The target is a DUF3168 domain-containing protein from Hyphomicrobiales.

Target sequence: MPLKLVVDAVEARLADGWAKCPVVGINLTGNTPKDGSPFVQVSYPVANNEQLTVGAPGQNVYRETGAFRILINWRRGKPIGPGLEWADELAALFRGREFGGIQTFAPGSPVIDDRNDEGNYFALSFAVPYQADILG

Starting minibinder: SIQRTAIASYERVYPDGGEEAWRVVLLRKSSEEPEFDYNPVDEFPTPEQAERSVRRFERLFRQHGWIVLPN

Co-folded model of the target and the binder:
Amino acid sequence: MPLKLVVDAVEARLADGWAKCPVVGINLTGNTPKDGSPFVQVSYPVANNEQLTVGAPGQNVYRETGAFRILINWRRGKPIGPGLEWADELAALFRGREFGGIQTFAPGSPVIDDRNDEGNYFALSFAVPYQADILG
Amino acid sequence: SIQRTAIASYERVYPDGGEEAWRVVLLRKSSEEPEFDYNPVDEFPTPEQAERSVRRFERLFRQHGWIVLPN
């Protein structure tokens, strides 16, 4: 599980910078559009922590390094070109940025997530590597 | 109460006598400790990257109420 500050930073940046479709929060899948319109989700598949300083308990700098995954749920039966444009825009929103106490690096290339064989959606996703330093 | 003080700084180094790199170091002390410690935490190929790292650590320390000294 990532630090809360990482989730808060990512969600705030999406809320401020992405308006083309809804973003569905963690554990809020019941809020997905009922009409099959596109929406975005974020998952946090990996987070690792490293101690950077050597000192008294409670006084050290720790680094979380991980990735979050942007999932673009695109309506089945629609051309994929605009979905790829959204992927480019979302990647640019997070490419090499500093915000909310975190740093993000180079996003990976989008991949197709075809696990949704019963739904109205065709999905694209990509990972964004990040780093966050905390004291404690 | 315990007062905590930090310096975040960077310095030029030549690992193995090779190409220059820019090491970010954190020097920290508390009112209960007489001397600053020395914690190398990153190395970057450019001083601009190292300076950005220093400024991030300074913000982190300030957010936790530490006194941040100039470098």
């Amino acid at each position: 599980m990532p630090l809360k500050l990482v989730v808060d930073a990512v969600e705030a940046r999406l809320a401020d910078g992405w308006a083309k479709c809804p973003v569905v929060g963690i554990n809020l899948t019941g809020n997905t559009p009922k009409d099959g319109s596109p929406f975005v989700q974020v998952s946090y598949p990996v987070a690792n922590n490293e101690q950077l300083t050597v000192g008294a308990p409670g006084q050290n700098v720790y680094r979380e390094t991980g990735a979050f995954r942007i999932l673009i749920n695109w309506r089945r039966g629609k051309p994929i070109g605009p979905g790829l444009e959204w992927a480019d825009e979302l990647a640019a929103l997070f490419r090499g940025r500093e915000f909310g106490g975190i740093q993000t690096f180079a996003p990976g290339s989008p991949v197709i997530d075809d696990r949704n064989d019963e739904g109205n959606y065709f999905a694209l996703s990509f990972a964004v590597p990040y780093q966050a330093d905390i004291l404690g | 109460s315990i007062q905590r003080t930090a310096i975040a700084s960077y310095e030029r180094v030549y690992p193995d006598g090779g190409e220059e790199a820019w090491r970010v170091v954190l020097l920290r002390k508390s009112s209960e400790e007489p001397e600053f410690d020395y914690n190398p935490v990153d190395e970057f190929p450019t001083p601009e990257q190292a300076e950005r790292s220093v400024r991030r650590f300074e913000r982190l320390f300030r957010q936790h109420g530490w006194i941040v000294l100039p470098n």

Every structure and binding outcome here comes from computation rather than experiment.

## Step 1: Position 57

The first mutation puts glutamine in place of Phe57, a binder helix residue resting against the target's Asp133. This is predicted to render the binder less potent. Gln57 hydrogen-bonds to Asp133, but that apparently cannot replace the broad aromatic surface. The starting design remains the current lead.

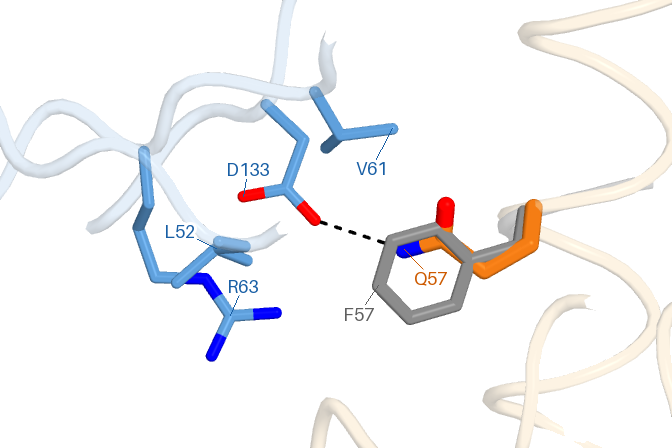
Glutamine (orange) in place of Phe57 (gray), with target Leu52, Val61, Arg63 and Asp133 (blue). Dashes in these pictures mark polar contacts in a single prediction; the text counts only contacts that most of the models share.

## Step 2: Positions 56 and 60

The helix takes glutamate in place of Arg56 and lysine in place of Leu60. Arg56 salt-bridges target Glu98 and hydrogen-bonds to target Gln103, while Leu60 nestles among target Val61, Asp133, Ile134 and Leu135. Under this variant, interaction is expected to be strongly disfavoured, so both are dropped.

No reliable bound arrangement emerges. Repulsion from Glu98 or a charge in a greasy patch could be responsible, but the effects cannot be separated.

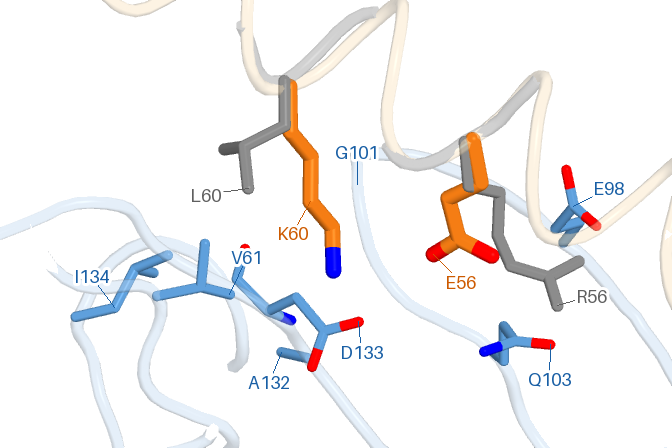
Glu56 and Lys60 superimposed on the earlier pose, with target residues including Val61, Glu98, Gln103 and Asp133.

## Step 3: Position 40

Next is valine in place of Pro40, which grazes target Leu52 from the binder's third strand. Think of this as neutral for predicted binding. Valine makes equally marginal contact, which probably explains the indifference. Proline stays.

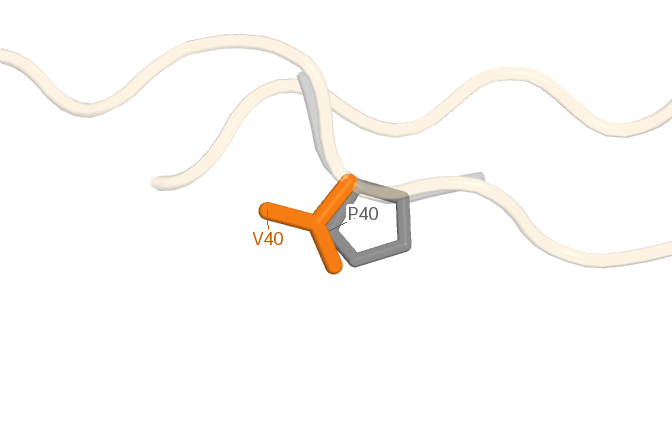
Valine in place of Pro40, with no target residue close enough to draw.

## Step 4: Position 53

Glutamine goes in place of Ser53, a helix residue with no consistent target contact. Set against the current lead, this variant is a stronger predicted binder, and it takes over. Gln53 brushes target Arg63, Gln103, Gln131 and Asp133, while the binder's Phe57 loses its Asp133 contact. Longer reach may suit this polar patch, though such light contacts are thin evidence.

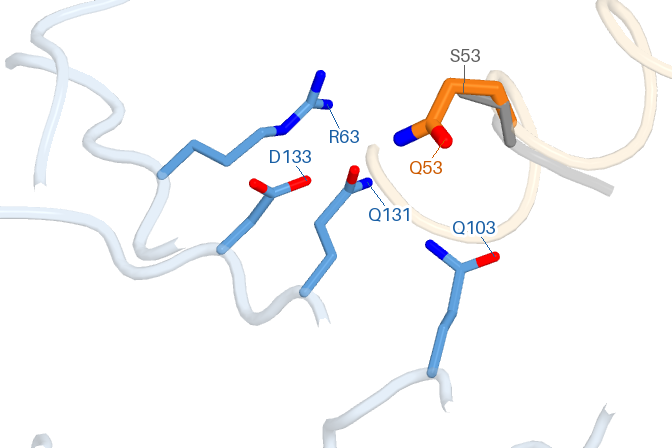
Glutamine in place of Ser53, with target Arg63, Gln103, Gln131 and Asp133.

## Step 5: Position 56

Now consider asparagine in place of Arg56, the partner of target Glu98 and Gln103. If this mutation were made, modelled binding would probably be about the same, so arginine stays.

Asn56 hydrogen-bonds to Glu98 and the binder's Gln53 to Gln103. These bonds may offset the salt bridges to Glu98 lost from binder positions 56 and 59.

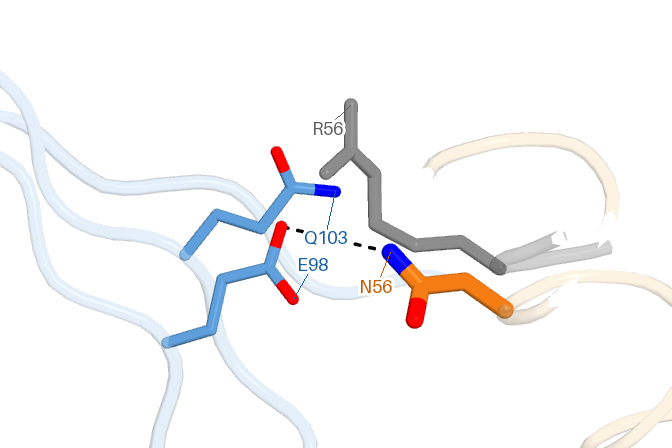
Asparagine in place of Arg56, with target Glu98 and Gln103.

## Step 6: Position 57

Leucine goes in place of Phe57, which in the current lead leans on target Leu52. This renders the binder less potent in the prediction, and phenylalanine stays. Leu57 only skims target Val61 and Asp133, and the binder's Leu60 loses Val61, although Gln53 gains a hydrogen bond to Asp133. Together with step 1, this suggests that the ring's size and shape matter beyond hydrophobicity.

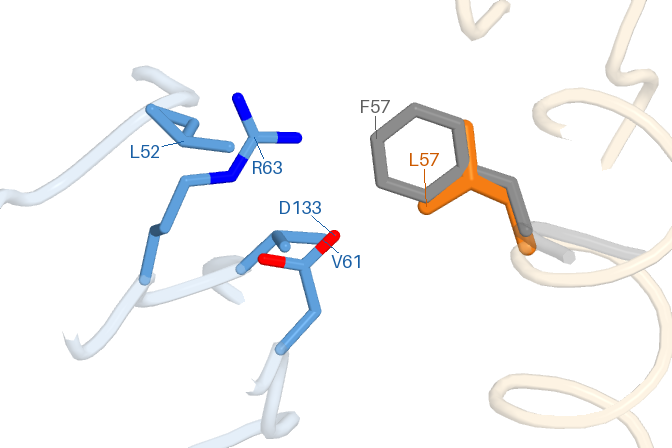
Leucine in place of Phe57, with target Leu52, Val61, Arg63 and Asp133.

## Step 7: Position 26

The binder's second strand takes valine in place of Leu26, which lightly touches target Thr53 and Val61. Under this variant, interaction is predicted to be disfavoured, so leucine remains. Val26 has no lasting target contact, though the binder's Arg28 gains a hydrogen bond to target Asn60. Leucine's extra length may fill space that valine leaves empty.

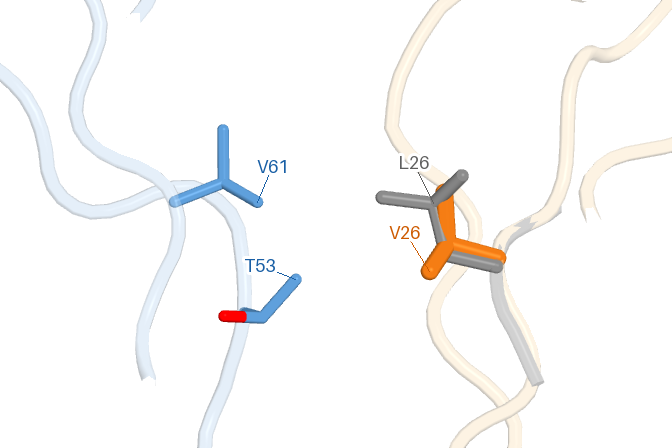
Valine in place of Leu26, with target Thr53 and Val61.

## Step 8: Positions 4 and 64

This step pairs tyrosine in place of Arg4 with asparagine in place of His64. Arg4, on the first strand, lies against target Gln59 and hydrogen-bonds to it; His64, on the helix, contacts target Leu135. Think of the pair as neutral for computed binding; neither is kept. Both replacements touch the same partners, which may be enough even without the hydrogen bond.

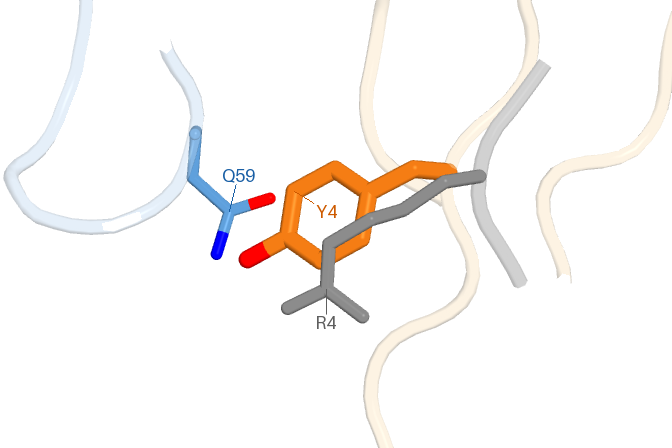
Tyrosine in place of Arg4, with target Gln59.

## Step 9: Position 32

Aspartate goes in place of Glu32, a binder loop residue without a regular target partner. Set against the current lead, the variant is modelled as an equivalent binder and is left behind. Asp32 keeps the charge and likewise finds no partner, so the interface presumably feels little difference.

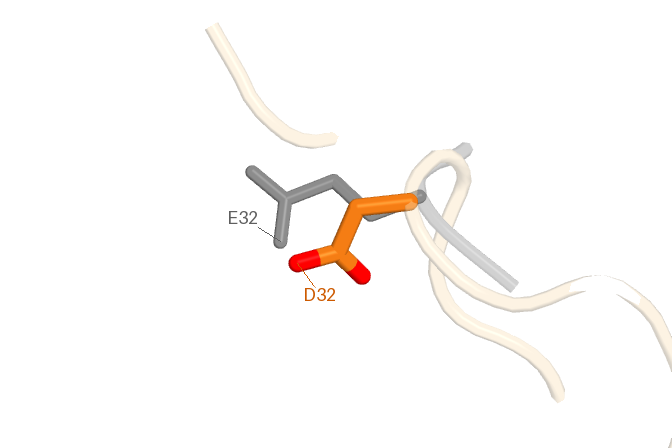
Aspartate in place of Glu32, with no target residue near enough to show.

## Step 10: Position 61

Next comes glutamate in place of Phe61, a binder helix residue lying against target Val61 and Leu135. If this mutation were made, predicted binding would probably be largely untouched. Phenylalanine is retained.

Glu61 only grazes those residues. Elsewhere, the binder's Asp37 gains contact with target Val54, while Arg28 loses its hydrogen bond to that residue's backbone. The contacts don't readily explain why losing the ring costs so little.

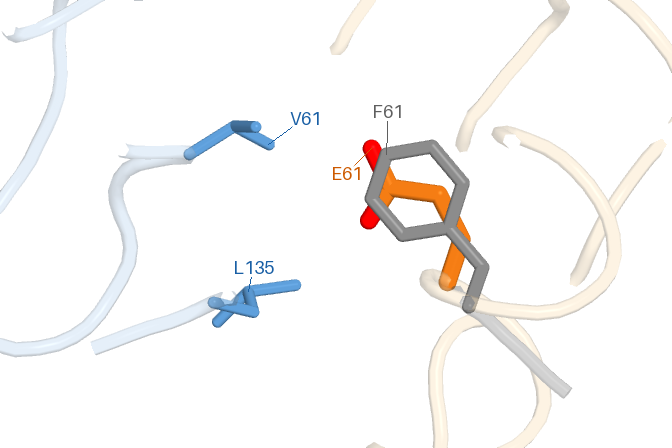
Glutamate in place of Phe61, with target Val61 and Leu135.

## Step 11: Positions 28 and 64

Here glutamine in place of Arg28 accompanies asparagine in place of His64. From the second strand, Arg28 lies against target Thr53 and hydrogen-bonds to it and to the backbone of target Val54 and Gln59; His64 touches target Leu135. The pair is predicted to render the binder more potent, and both join the current lead.

Gln28 keeps only the Gln59 backbone bond, and Asn64 still touches Leu135. A shorter, uncharged residue may fit the target's loop more comfortably, but neither mutation is tested alone, so neither can claim the gain.

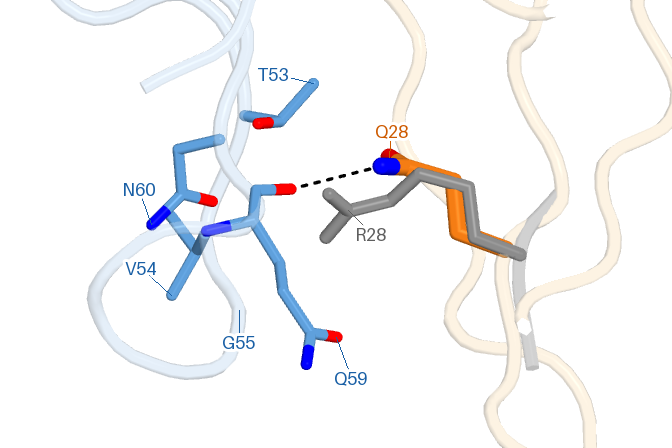
Glutamine in place of Arg28, with target Thr53, Val54, Gly55, Gln59 and Asn60.

## Step 12: Position 61

Tryptophan goes in place of Phe61, which now rests only on target Leu135. Under this variant, interaction is expected to be favoured, and it becomes the current lead.

Trp61 keeps that contact. The binder's Arg4 swaps packing against target Gln59 for a hydrogen bond, its Glu33 also bonds to Gln59, and its Leu60 loses target Val61. Since glutamate is tolerated here, the gain may reflect these wider adjustments as much as the larger ring.

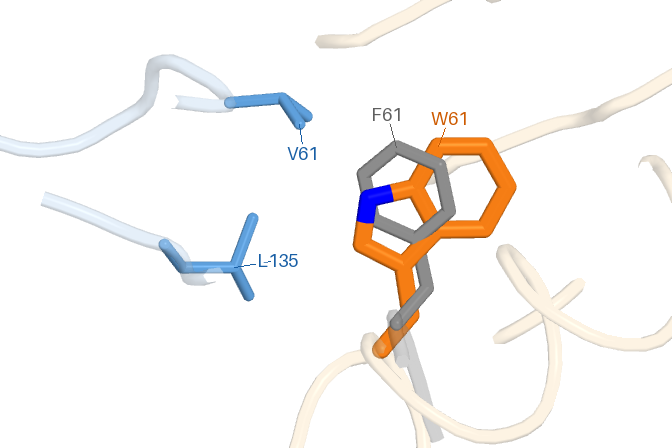
Tryptophan in place of Phe61, with target Val61 and Leu135.

## Step 13: Positions 28 and 52

The binder takes leucine in place of Gln28 and lysine in place of Arg52. Gln28 hydrogen-bonds to the target's Gln59 backbone, while Arg52, on the helix, has no stable target contact. Think of this pair as a large downgrade to predicted binding; both are discarded.

Leu28 lies against target Thr53, and Lys52 remains unengaged. Binder positions 4, 28 and 33 all lose their hydrogen bonds to Gln59, which new packing by Arg4 and Phe57 seemingly cannot offset. Leucine is the likelier cause, though it is not isolated.

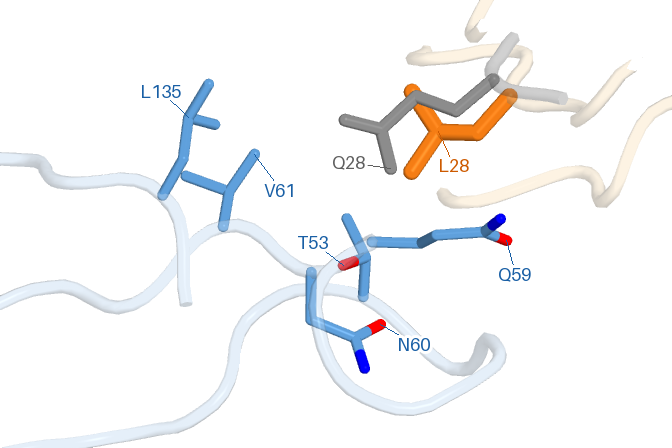
Leucine in place of Gln28, with target Thr53, Gln59, Asn60, Val61 and Leu135.

## Step 14: Position 41

Asparagine goes in place of Val41, which presses against target Leu52 from the third strand. Set against the current lead, this is a far weaker predicted binder, so valine stays. Asn41 holds no steady contact, and the binder's Arg4 and Glu33 lose their hydrogen bonds to target Gln59, although Ser30 gains one. The lost hydrophobic pairing probably anchors this strand.

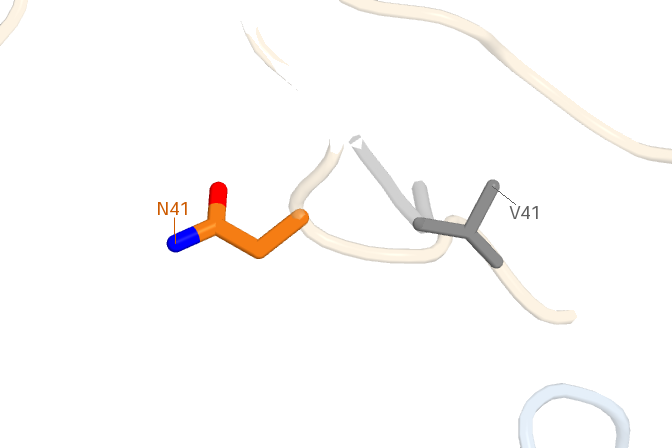
Asparagine in place of Val41, with the old binder overlaid on the new pose and no target residue close enough to draw.

## Step 15: Position 39

On the same strand comes phenylalanine in place of Asn39, which touches target Thr53 and hydrogen-bonds to the target's Val54 backbone. If this mutation were made, modelled binding would probably be severely compromised, so asparagine remains. Phe39 contacts both residues, but the backbone bond disappears, as does binder Glu33's bond to target Gln59. Bulk seems a poor substitute for a well-placed amide.

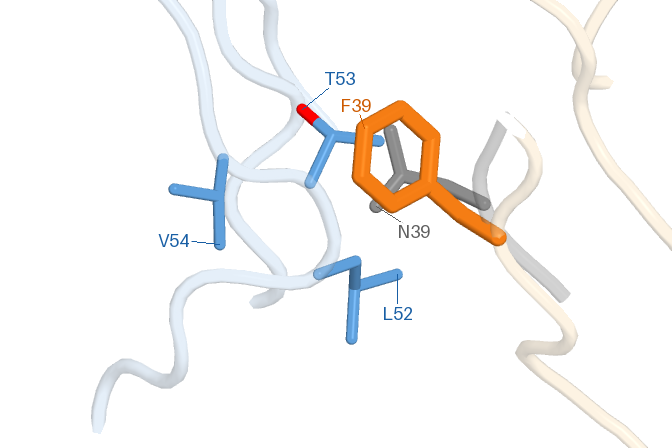
Phenylalanine in place of Asn39, with target Leu52, Thr53 and Val54.

## Step 16: Position 28

Tyrosine goes in place of Gln28, the hydrogen-bond partner of the target's Gln59 backbone. This is predicted to render the binder far less potent, and glutamine stays.

Tyr28 keeps that bond, adds others to target Thr53 and Asn60, and lies against Thr53 and Gln59, while the binder's Glu33 loses its Gln59 bond. These richer contacts don't explain the drop; perhaps the ring crowds the target's loop.

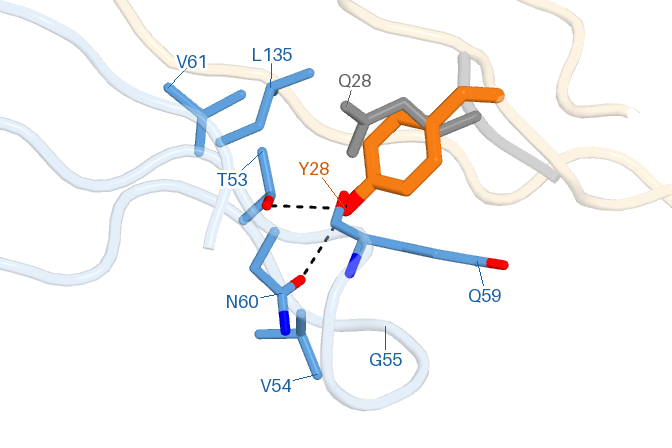
Tyrosine in place of Gln28, with target residues including Thr53, Gln59 and Asn60.

## What the predictions favour

The best design comes from step 12 and carries Gln28, Gln53, Trp61 and Asn64. It is predicted to bind far better than the start, with a confidently modelled interface.

Final sequence: SIQRTAIASYERVYPDGGEEAWRVVLLQKSSEEPEFDYNPVDEFPTPEQAERQVRRFERLWRQNGWIVLPN

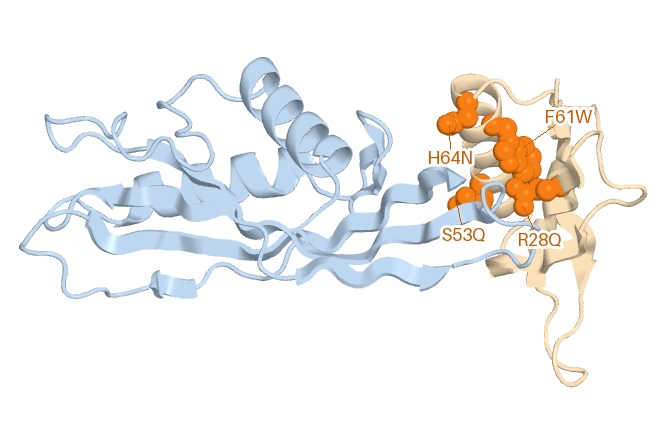
The final complex, with the target pale blue, the binder pale orange and side chains differing from the start as orange spheres.

Along the target's loop from Leu52 to Gln59, the predictions favour hydrophobic Val41 and Leu26 on the binder's strands, with amides at 28 and 39 bonding to the target's backbone. Binder Arg4 and Glu33 add hydrogen bonds to Gln59.

On the binder's helix, they favour glutamine at 53, phenylalanine at 57, and Leu60 and Trp61 against target Leu135. Binder Arg56 and Arg59 pair with target Glu98, though asparagine also serves at 56. Binder Asp42 salt-bridges target Arg63 but is never varied.

The predictions argue against aromatic rings at 28 or 39, a polar residue at 41, and smaller side chains at 26 or 57. They also disfavour Glu56 combined with Lys60, and Leu28 combined with Lys52.